Substitutions in an antibody Fv against an Anaerococcus helix-turn-helix protein

The starting design is an antibody Fv that sits across helices and loops of a DNA-binding helix-turn-helix protein from Anaerococcus. Every structure and outcome here is a model's prediction rather than an experimental result. Residues are numbered sequentially along each chain, not by an antibody scheme.

Target: MKDRIKKIRKTLGLSGEKFGENIGLKRSSISQLETGTNNPTDQVIKSICLAYNVNENWLRTGNGEMFIETKDSFLDSISKQFNLEELDVKILESYIDLPPEKRQVIKDYLKSLNK

Starting design: VH: QVQLVQSGAEVKKPGASVKVSCKASGYSFRNYLISWVRQAPGQGLEWMGVISPSGSTLYAQKLQGRVTMTTDTSTSTAYMELRSLRSDDTAVYYCARVSYRGMDVWGQGTTVTVSS VL: DIQMTQSPSSLSASVGDRVTITCRASEDIDDDLSWYQQKPGKAPKLLIYAADELQTGVPSRFSGSGSGTDFTLTISSLQPEDFATYYCQQYLNPHTFGQGTKLEIK

Folding the sequences together gives this model.
Amino acid sequence: MKDRIKKIRKTLGLSGEKFGENIGLKRSSISQLETGTNNPTDQVIKSICLAYNVNENWLRTGNGEMFIETKDSFLDSISKQFNLEELDVKILESYIDLPPEKRQVIKDYLKSLNK
Amino acid sequence: QVQLVQSGAEVKKPGASVKVSCKASGYSFRNYLISWVRQAPGQGLEWMGVISPSGSTLYAQKLQGRVTMTTDTSTSTAYMELRSLRSDDTAVYYCARVSYRGMDVWGQGTTVTVSS
Amino acid sequence: DIQMTQSPSSLSASVGDRVTITCRASEDIDDDLSWYQQKPGKAPKLLIYAADELQTGVPSRFSGSGSGTDFTLTISSLQPEDFATYYCQQYLNPHTFGQGTKLEIK
């Protein structure tokens, strides 16, 4: 894991200071993670993945790809795979963009229809 | 094999735009960034900018406002568009794959000539 | 921006010579430095990464050293195919290249 943290930072061209800024850590804390002196907590791992679009499974295990697919690339991929119409893609995009609370309202409505 | 294959040479007039493509093959496109570097005749290498698989970009200050970099992950292709061309934009334009090692794979280069 | 200064700008040497090229960063870049070789009409080729790590497929006569601000590329015994232009590059964003060192046959 320590080597993959360093690979993320170097690939993105960030200093230890800049890398830490986006996840609330000082340069010294980044150095300790990259040398293996400290192990990252689950929260630190998730913060790295969120801030830098990193695949969590790859960071933890080395399996898969370093960076996650963007929303736009993902929507384009599934549209082609399932022959979705433009409206279908727009519905999916709109749903993904909703806050969790608004998505829950839609879920509750749909449950009321499908008993 | 890992390679980057760029679009062909372009001849443009001042004020026009050029868009160069860079198709990647032989590796997982989402494990690396793509950088663009140009080289004017007889000159050194000039970094133009970088784009992540997520579409995040950073451009050289000199080119800010004139350059746009994009990717199409479904085709593993990166694009660089330079607008409002001037004669001093005449150069060979390279795409390069960026890893923790720096720019470890380079495209063959695309010559862009800006002349009236 | 971090400025990279190479020395010398050009160098004449003979096959079998030991050659040293230096690169200085305007500020501390730790070991975030790569060396590239470029032959006329060709794209650059990565030689050394992380200041001293040899890229796959690069002959062992190439070596790199340094950290912080002062870096060195050494070719221990020049071969005919080594006559090229060499660039250092720091890869903290925004990336910057040295101005290049042209290595010519004597």

The Fv covers two main patches. Heavy-chain S28, R30 and N31 in CDR-H1 meet an acidic loop running from target E65 to E69. Along the basic stretch from target K7 to S15, heavy-chain Y100 rests against K7, light-chain D31 and D32 pair with K10, and light-chain L92 and N93 hold the turn after the helix. Heavy-chain L33 lies between the patches.

1. Heavy-chain L33Q/light-chain A50W is predicted to bind the target worse than the start, which remains the best design so far. Heavy-chain L33 nestles against target T11, L12 and F67, while light-chain A50 has no steady contact. The variant cannot be placed reliably. A polar glutamine in that largely hydrophobic spot is a plausible cause, though the bulky tryptophan may contribute.

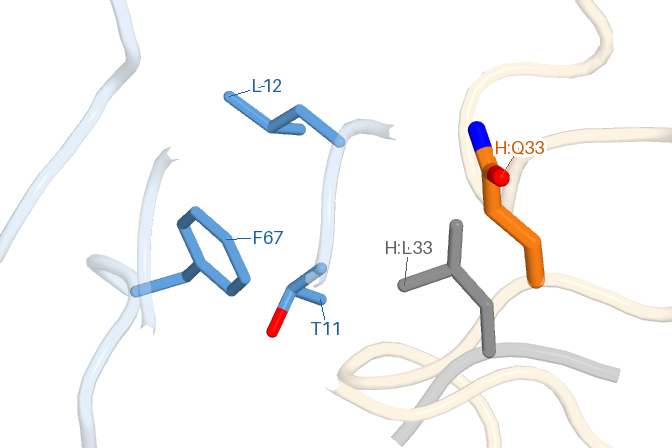
Heavy-chain L33Q beside target T11, L12 and F67, with the old side chain gray, the new one orange and target residues blue. Throughout, dashed lines are the polar contacts of just the one model drawn; only those that persist from model to model count as bonds in the text.

2. Binding-wise, heavy-chain S52F is predicted to be improved, and it is carried forward. The CDR-H2 serine has no consistent partner, whereas phenylalanine reaches target L12. Covering that leucine probably helps, but contacts also shift elsewhere. Heavy-chain N31 gains hydrogen bonds to target E65 and the F67 backbone, and light-chain D28 pairs with target R27. Heavy-chain R30 gives up its salt bridge to target E65 and a backbone bond to F67.

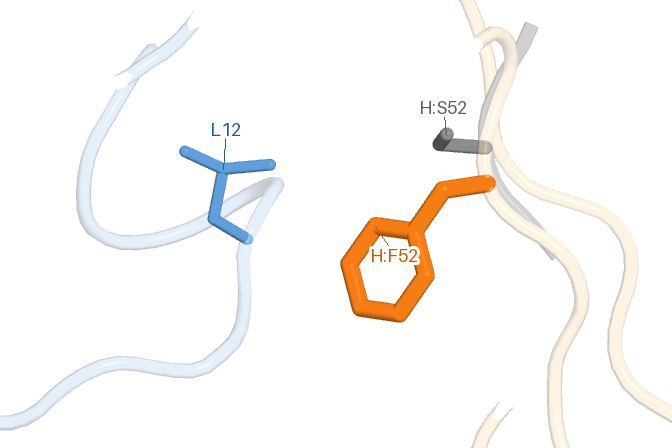
Heavy-chain S52F with target L12.

3. For heavy-chain R30T/light-chain N93P, predicted affinity is severely compromised, and the pair is dropped. In the best design so far, heavy-chain R30 lies along target E65 and forms a salt bridge with E69, while light-chain N93 hydrogen-bonds to the backbone of target L12 and G13. No dependable pose emerges. Threonine lacks arginine's reach and charge, and proline has neither a side-chain amide nor a backbone NH, so either could be responsible.

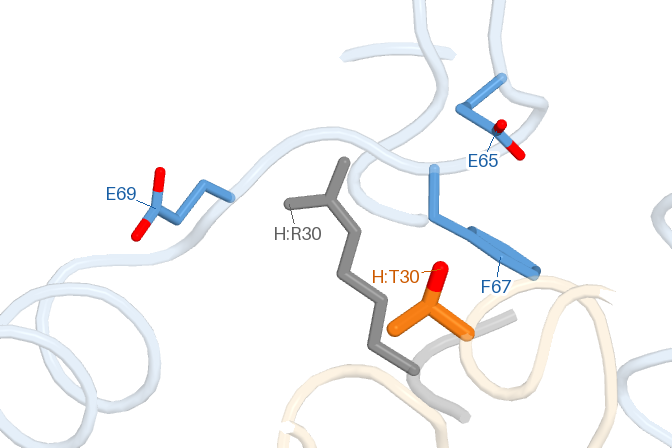
Heavy-chain R30T with target E65, F67 and E69.

4. Heavy-chain N31Y/Y100W is modelled as affinity-lowering and is not kept. Tyrosine at heavy-chain 31 lies against target E65, F67 and E69, but loses asparagine's hydrogen bonds to E65 and the backbone of M66 and F67. The tryptophan preserves the contact with target K7 and the backbone bond to T11. That suggests the lost hydrogen bonds are the larger cost, although the trial does not separate the substitutions.

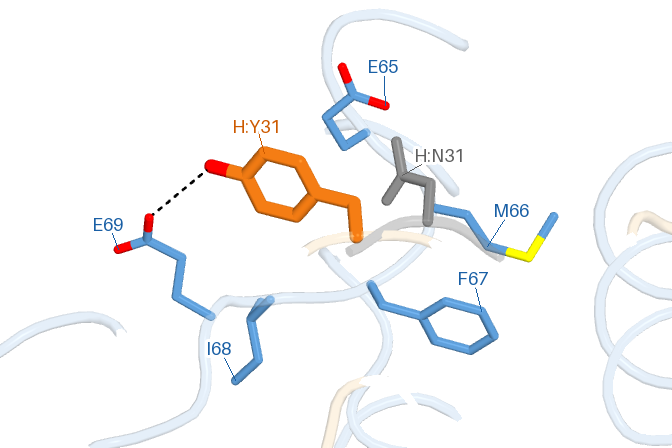
Heavy-chain N31Y with target E65, M66, F67, I68 and E69.

5. Light-chain D31P/D32Y is expected to bind far worse, so both aspartates stay. Each forms a salt bridge with target K10, and light-chain D32 also reaches target R9. The variant has no trustworthy placement. Removing two negative charges from a basic patch is the likely problem, and proline may also distort CDR-L1.

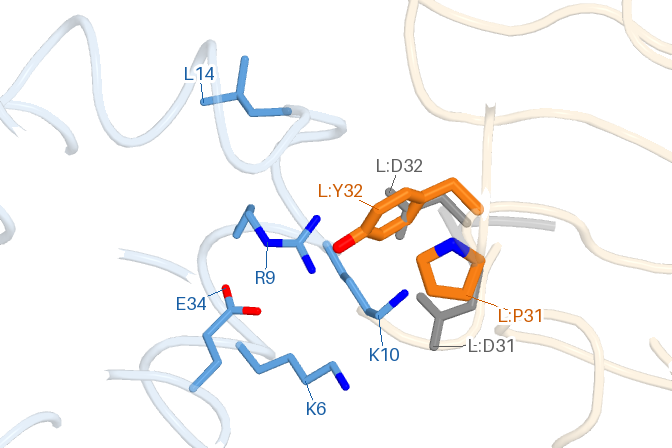
Light-chain D31P/D32Y laid onto the earlier design's pose, with target K6, R9, K10, L14 and E34.

6. With light-chain D28I, computed binding is essentially unchanged, and the substitution is not adopted. The aspartate's salt bridge to target R27 disappears, and isoleucine finds no lasting contact. This ion pair apparently adds little, as is common when water competes for surface charges.

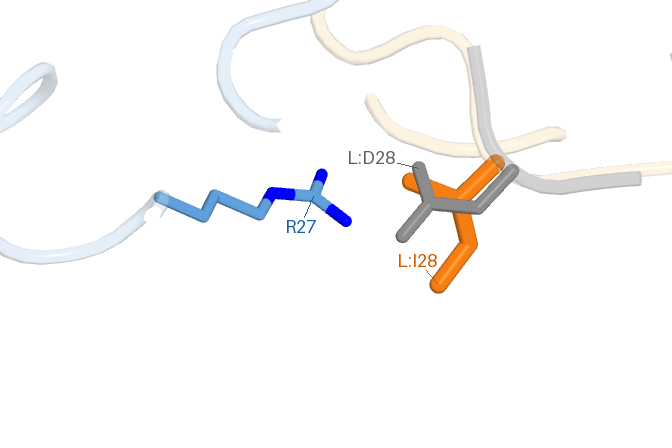
Light-chain D28I with target R27.

7. Predicted affinity for heavy-chain S99H/light-chain Y91L is about unaltered, leaving the S52F variant as the best design so far. The serine only grazes target K10 and T11, while histidine settles against target M66. Meanwhile, the tyrosine's packing against target K10 gives way to a leucine that just brushes G13. A gain and a loss may cancel, or neither may matter much.

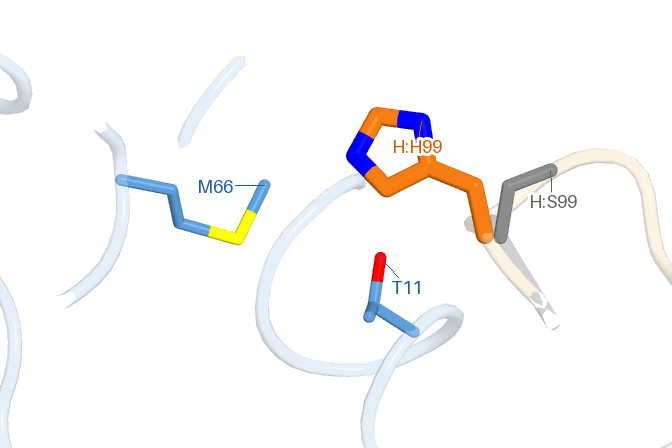
Heavy-chain S99H with target T11 and M66.

8. Heavy-chain R30L is modelled as roughly affinity-preserving and is not carried forward. Leucine still leans on target E69, but loses the salt bridge there and the contact with E65, against which heavy-chain S28 now packs. The positive charge therefore seems dispensable, perhaps because arginine's aliphatic stem does part of the work and leucine can imitate it.

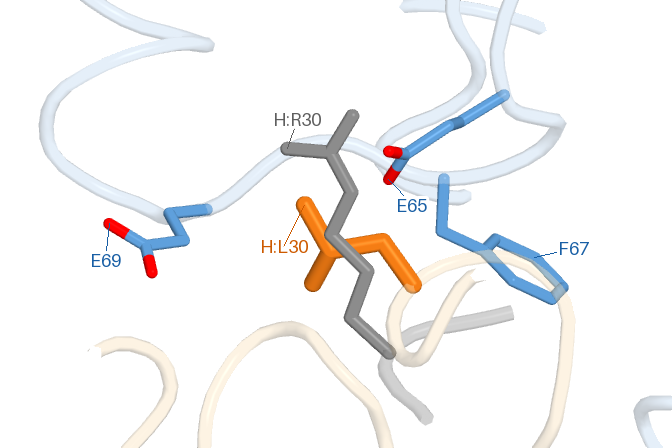
Heavy-chain R30L with target E65, F67 and E69.

9. Heavy-chain R30T/N31D is predicted to bind far worse and is set aside. The original pair holds target E65, M66, F67 and E69 through packing and polar bonds, and the variant yields no reliable pose. Removing a positive charge while adding a negative one probably suits this acidic loop poorly. Short, beta-branched threonine may also fail to pack as leucine does.

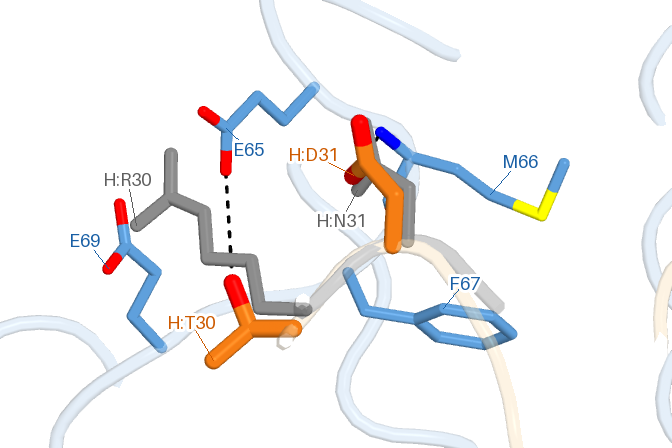
Heavy-chain R30T/N31D with target E65, M66, F67 and E69.

10. Binding-wise, heavy-chain S54L/light-chain D32K is computed to be heavily impaired, and neither substitution is kept. Heavy-chain S54 only skims target N53 and T70, whereas light-chain D32 pairs with target R9 and K10. With no credible structure for the variant, repulsion between the new lysine and those basic residues is the natural guess, but the leucine cannot be cleared.

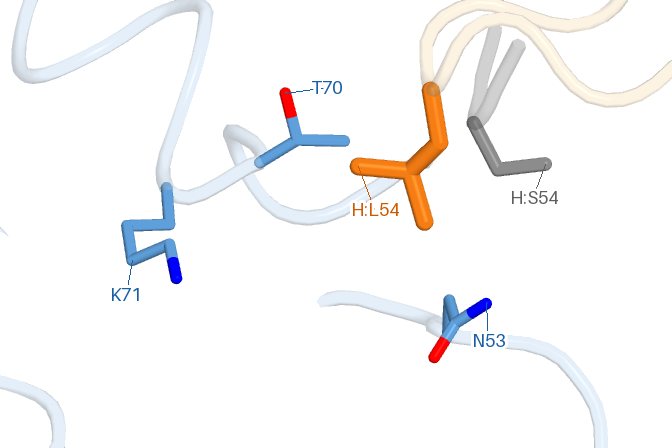
Heavy-chain S54L laid onto the earlier design's pose, with target N53, T70 and K71.

11. For heavy-chain Y100N/light-chain L92Q, expected affinity is badly compromised, and the best design so far stands. The tyrosine rests on target K7 and bonds through its backbone to T11, and the leucine covers target L14 and S15. The variant's position is uncertain. Both substitutions trade a packing surface for a polar amide, which could loosen both ends of this patch.

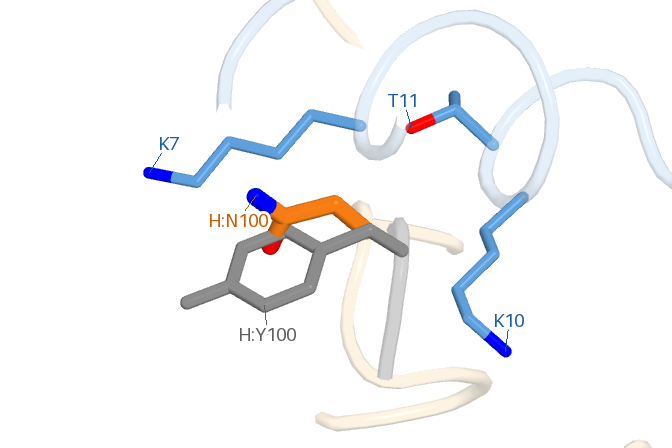
Heavy-chain Y100N laid onto the earlier design's pose, with target K7, K10 and T11.

12. Light-chain N93S is modelled as strongly affinity-lowering, so asparagine stays. It hydrogen-bonds to the target L12 backbone and makes a backbone-to-backbone bond with G13, and without it the complex has no well-defined pose. This single substitution shows how sensitive the position is. Serine is probably too short to replace the amide's bond.

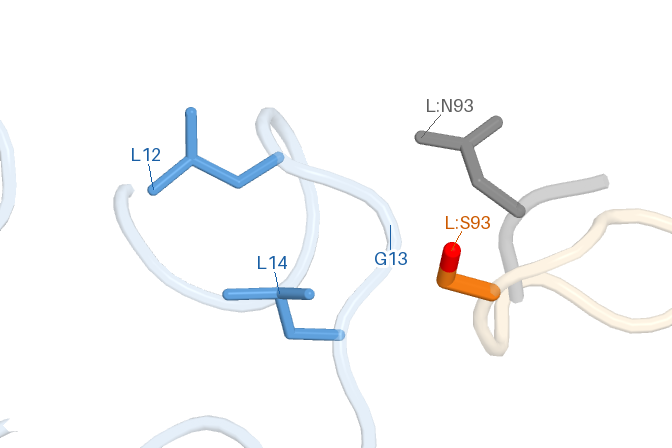
Light-chain N93S with target L12, G13 and L14.

13. Heavy-chain N31D/light-chain Y91T is predicted to bind better, and both join heavy-chain S52F in the best design so far. Aspartate keeps the bonds to the target M66 and F67 backbone, but loses the one to E65 and sits near that like charge. Threonine leaves target K10 and only brushes G13. These local changes do not explain the gain. It may arise nearby, since heavy-chain R30 regains its salt bridge to target E65 and heavy-chain Y100 now packs against target K10. Compared with trial 9, this hints that the aspartate is tolerated when arginine remains beside it.

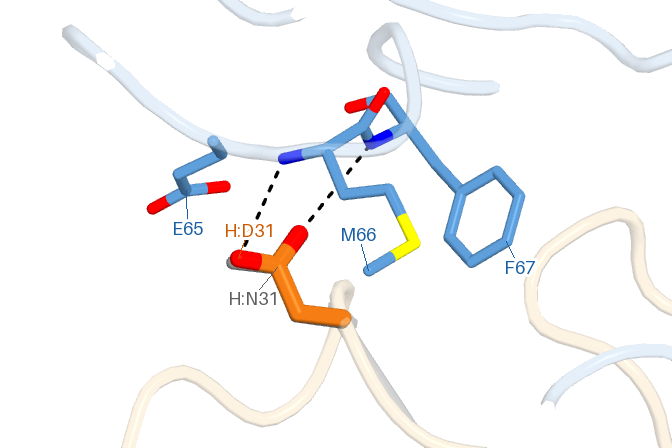
Heavy-chain N31D with target E65, M66 and F67.

14. With heavy-chain S28I/light-chain N93Y, computed binding is greatly impaired, and the pair is dropped. Isoleucine touches target E65 but cannot make serine's hydrogen bond. Tyrosine lies against target L12 and G13 and keeps the G13 backbone bond, yet loses the bond to L12. Light-chain D32 also loses its salt bridge to target R9. Packing seems a poor replacement for these polar contacts, and trial 12 makes the missing asparagine a likely contributor.

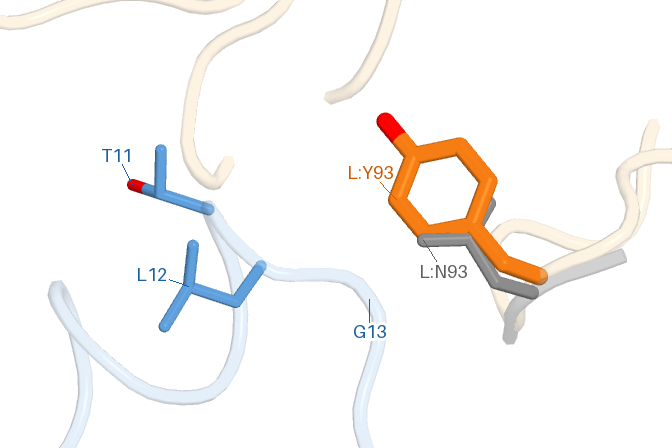
Light-chain N93Y with target T11, L12 and G13.

15. Predicted affinity for heavy-chain S28N/Y100R is severely compromised, so neither is retained. The serine hydrogen-bonds to target E65, and the tyrosine lies against target K7 and K10. The variant cannot be positioned with confidence. Arginine beside two lysines is plausibly repelled, although asparagine might also disturb the bond at the acidic loop.

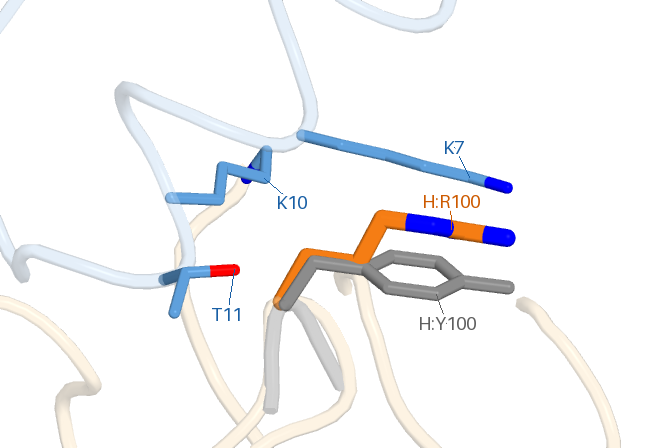
Heavy-chain Y100R laid onto the earlier design's pose, with target K7, K10 and T11.

16. Heavy-chain Y100E/light-chain H95K is modelled as affinity-enhancing, and both are kept. Glutamate preserves tyrosine's packing against target K7 and K10 and its backbone bond to T11. The histidine has no steady contact, and its lysine replacement scarcely reaches target G13. Light-chain D32 loses its pairing with target R9. A negative charge near the target lysines may help, but no new salt bridge appears, and neither substitution is tried alone.

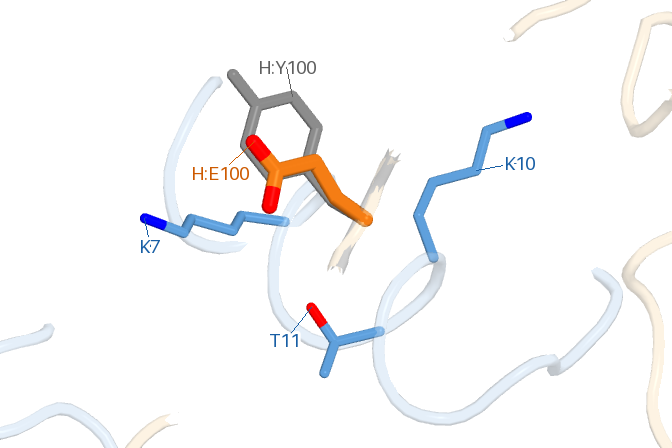
Heavy-chain Y100E with target K7, K10 and T11.

The best design overall carries heavy-chain N31D/S52F/Y100E and light-chain Y91T/H95K. It is predicted to bind far better than the start, with a confidently modelled interface.

Final design: VH: QVQLVQSGAEVKKPGASVKVSCKASGYSFRDYLISWVRQAPGQGLEWMGVIFPSGSTLYAQKLQGRVTMTTDTSTSTAYMELRSLRSDDTAVYYCARVSERGMDVWGQGTTVTVSS VL: DIQMTQSPSSLSASVGDRVTITCRASEDIDDDLSWYQQKPGKAPKLLIYAADELQTGVPSRFSGSGSGTDFTLTISSLQPEDFATYYCQQTLNPKTFGQGTKLEIK

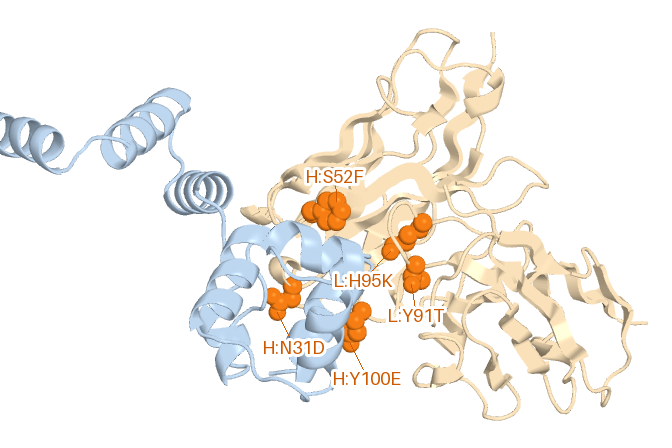
The whole final complex, with the target pale blue, the binder pale orange and side chains that differ from the start as orange spheres.

On the target's basic helix, the predictions favor acidic partners: light-chain D31 and D32 for target K10, and a glutamate at heavy-chain 100, where an aromatic ring is not required. At the following turn they favor asparagine at light-chain 93, with leucine at 92. Around target L12 and F67 they favor hydrophobic side chains, namely heavy-chain L33, F52 and the unvaried P53. Of the retained substitutions, only heavy-chain S52F has a predicted benefit shown on its own.

At the acidic loop, the favored arrangement is a small hydrogen-bonding residue at heavy-chain 28 and 31, with arginine at 30. Leucine also serves at 30 when 31 is asparagine. The predictions argue against replacing light-chain N93. Less directly, since these come in pairs, they disfavor positive charge at light-chain 32 or heavy-chain 100, threonine at heavy-chain 30, a large ring at heavy-chain 31, and polar replacements for the interface leucines.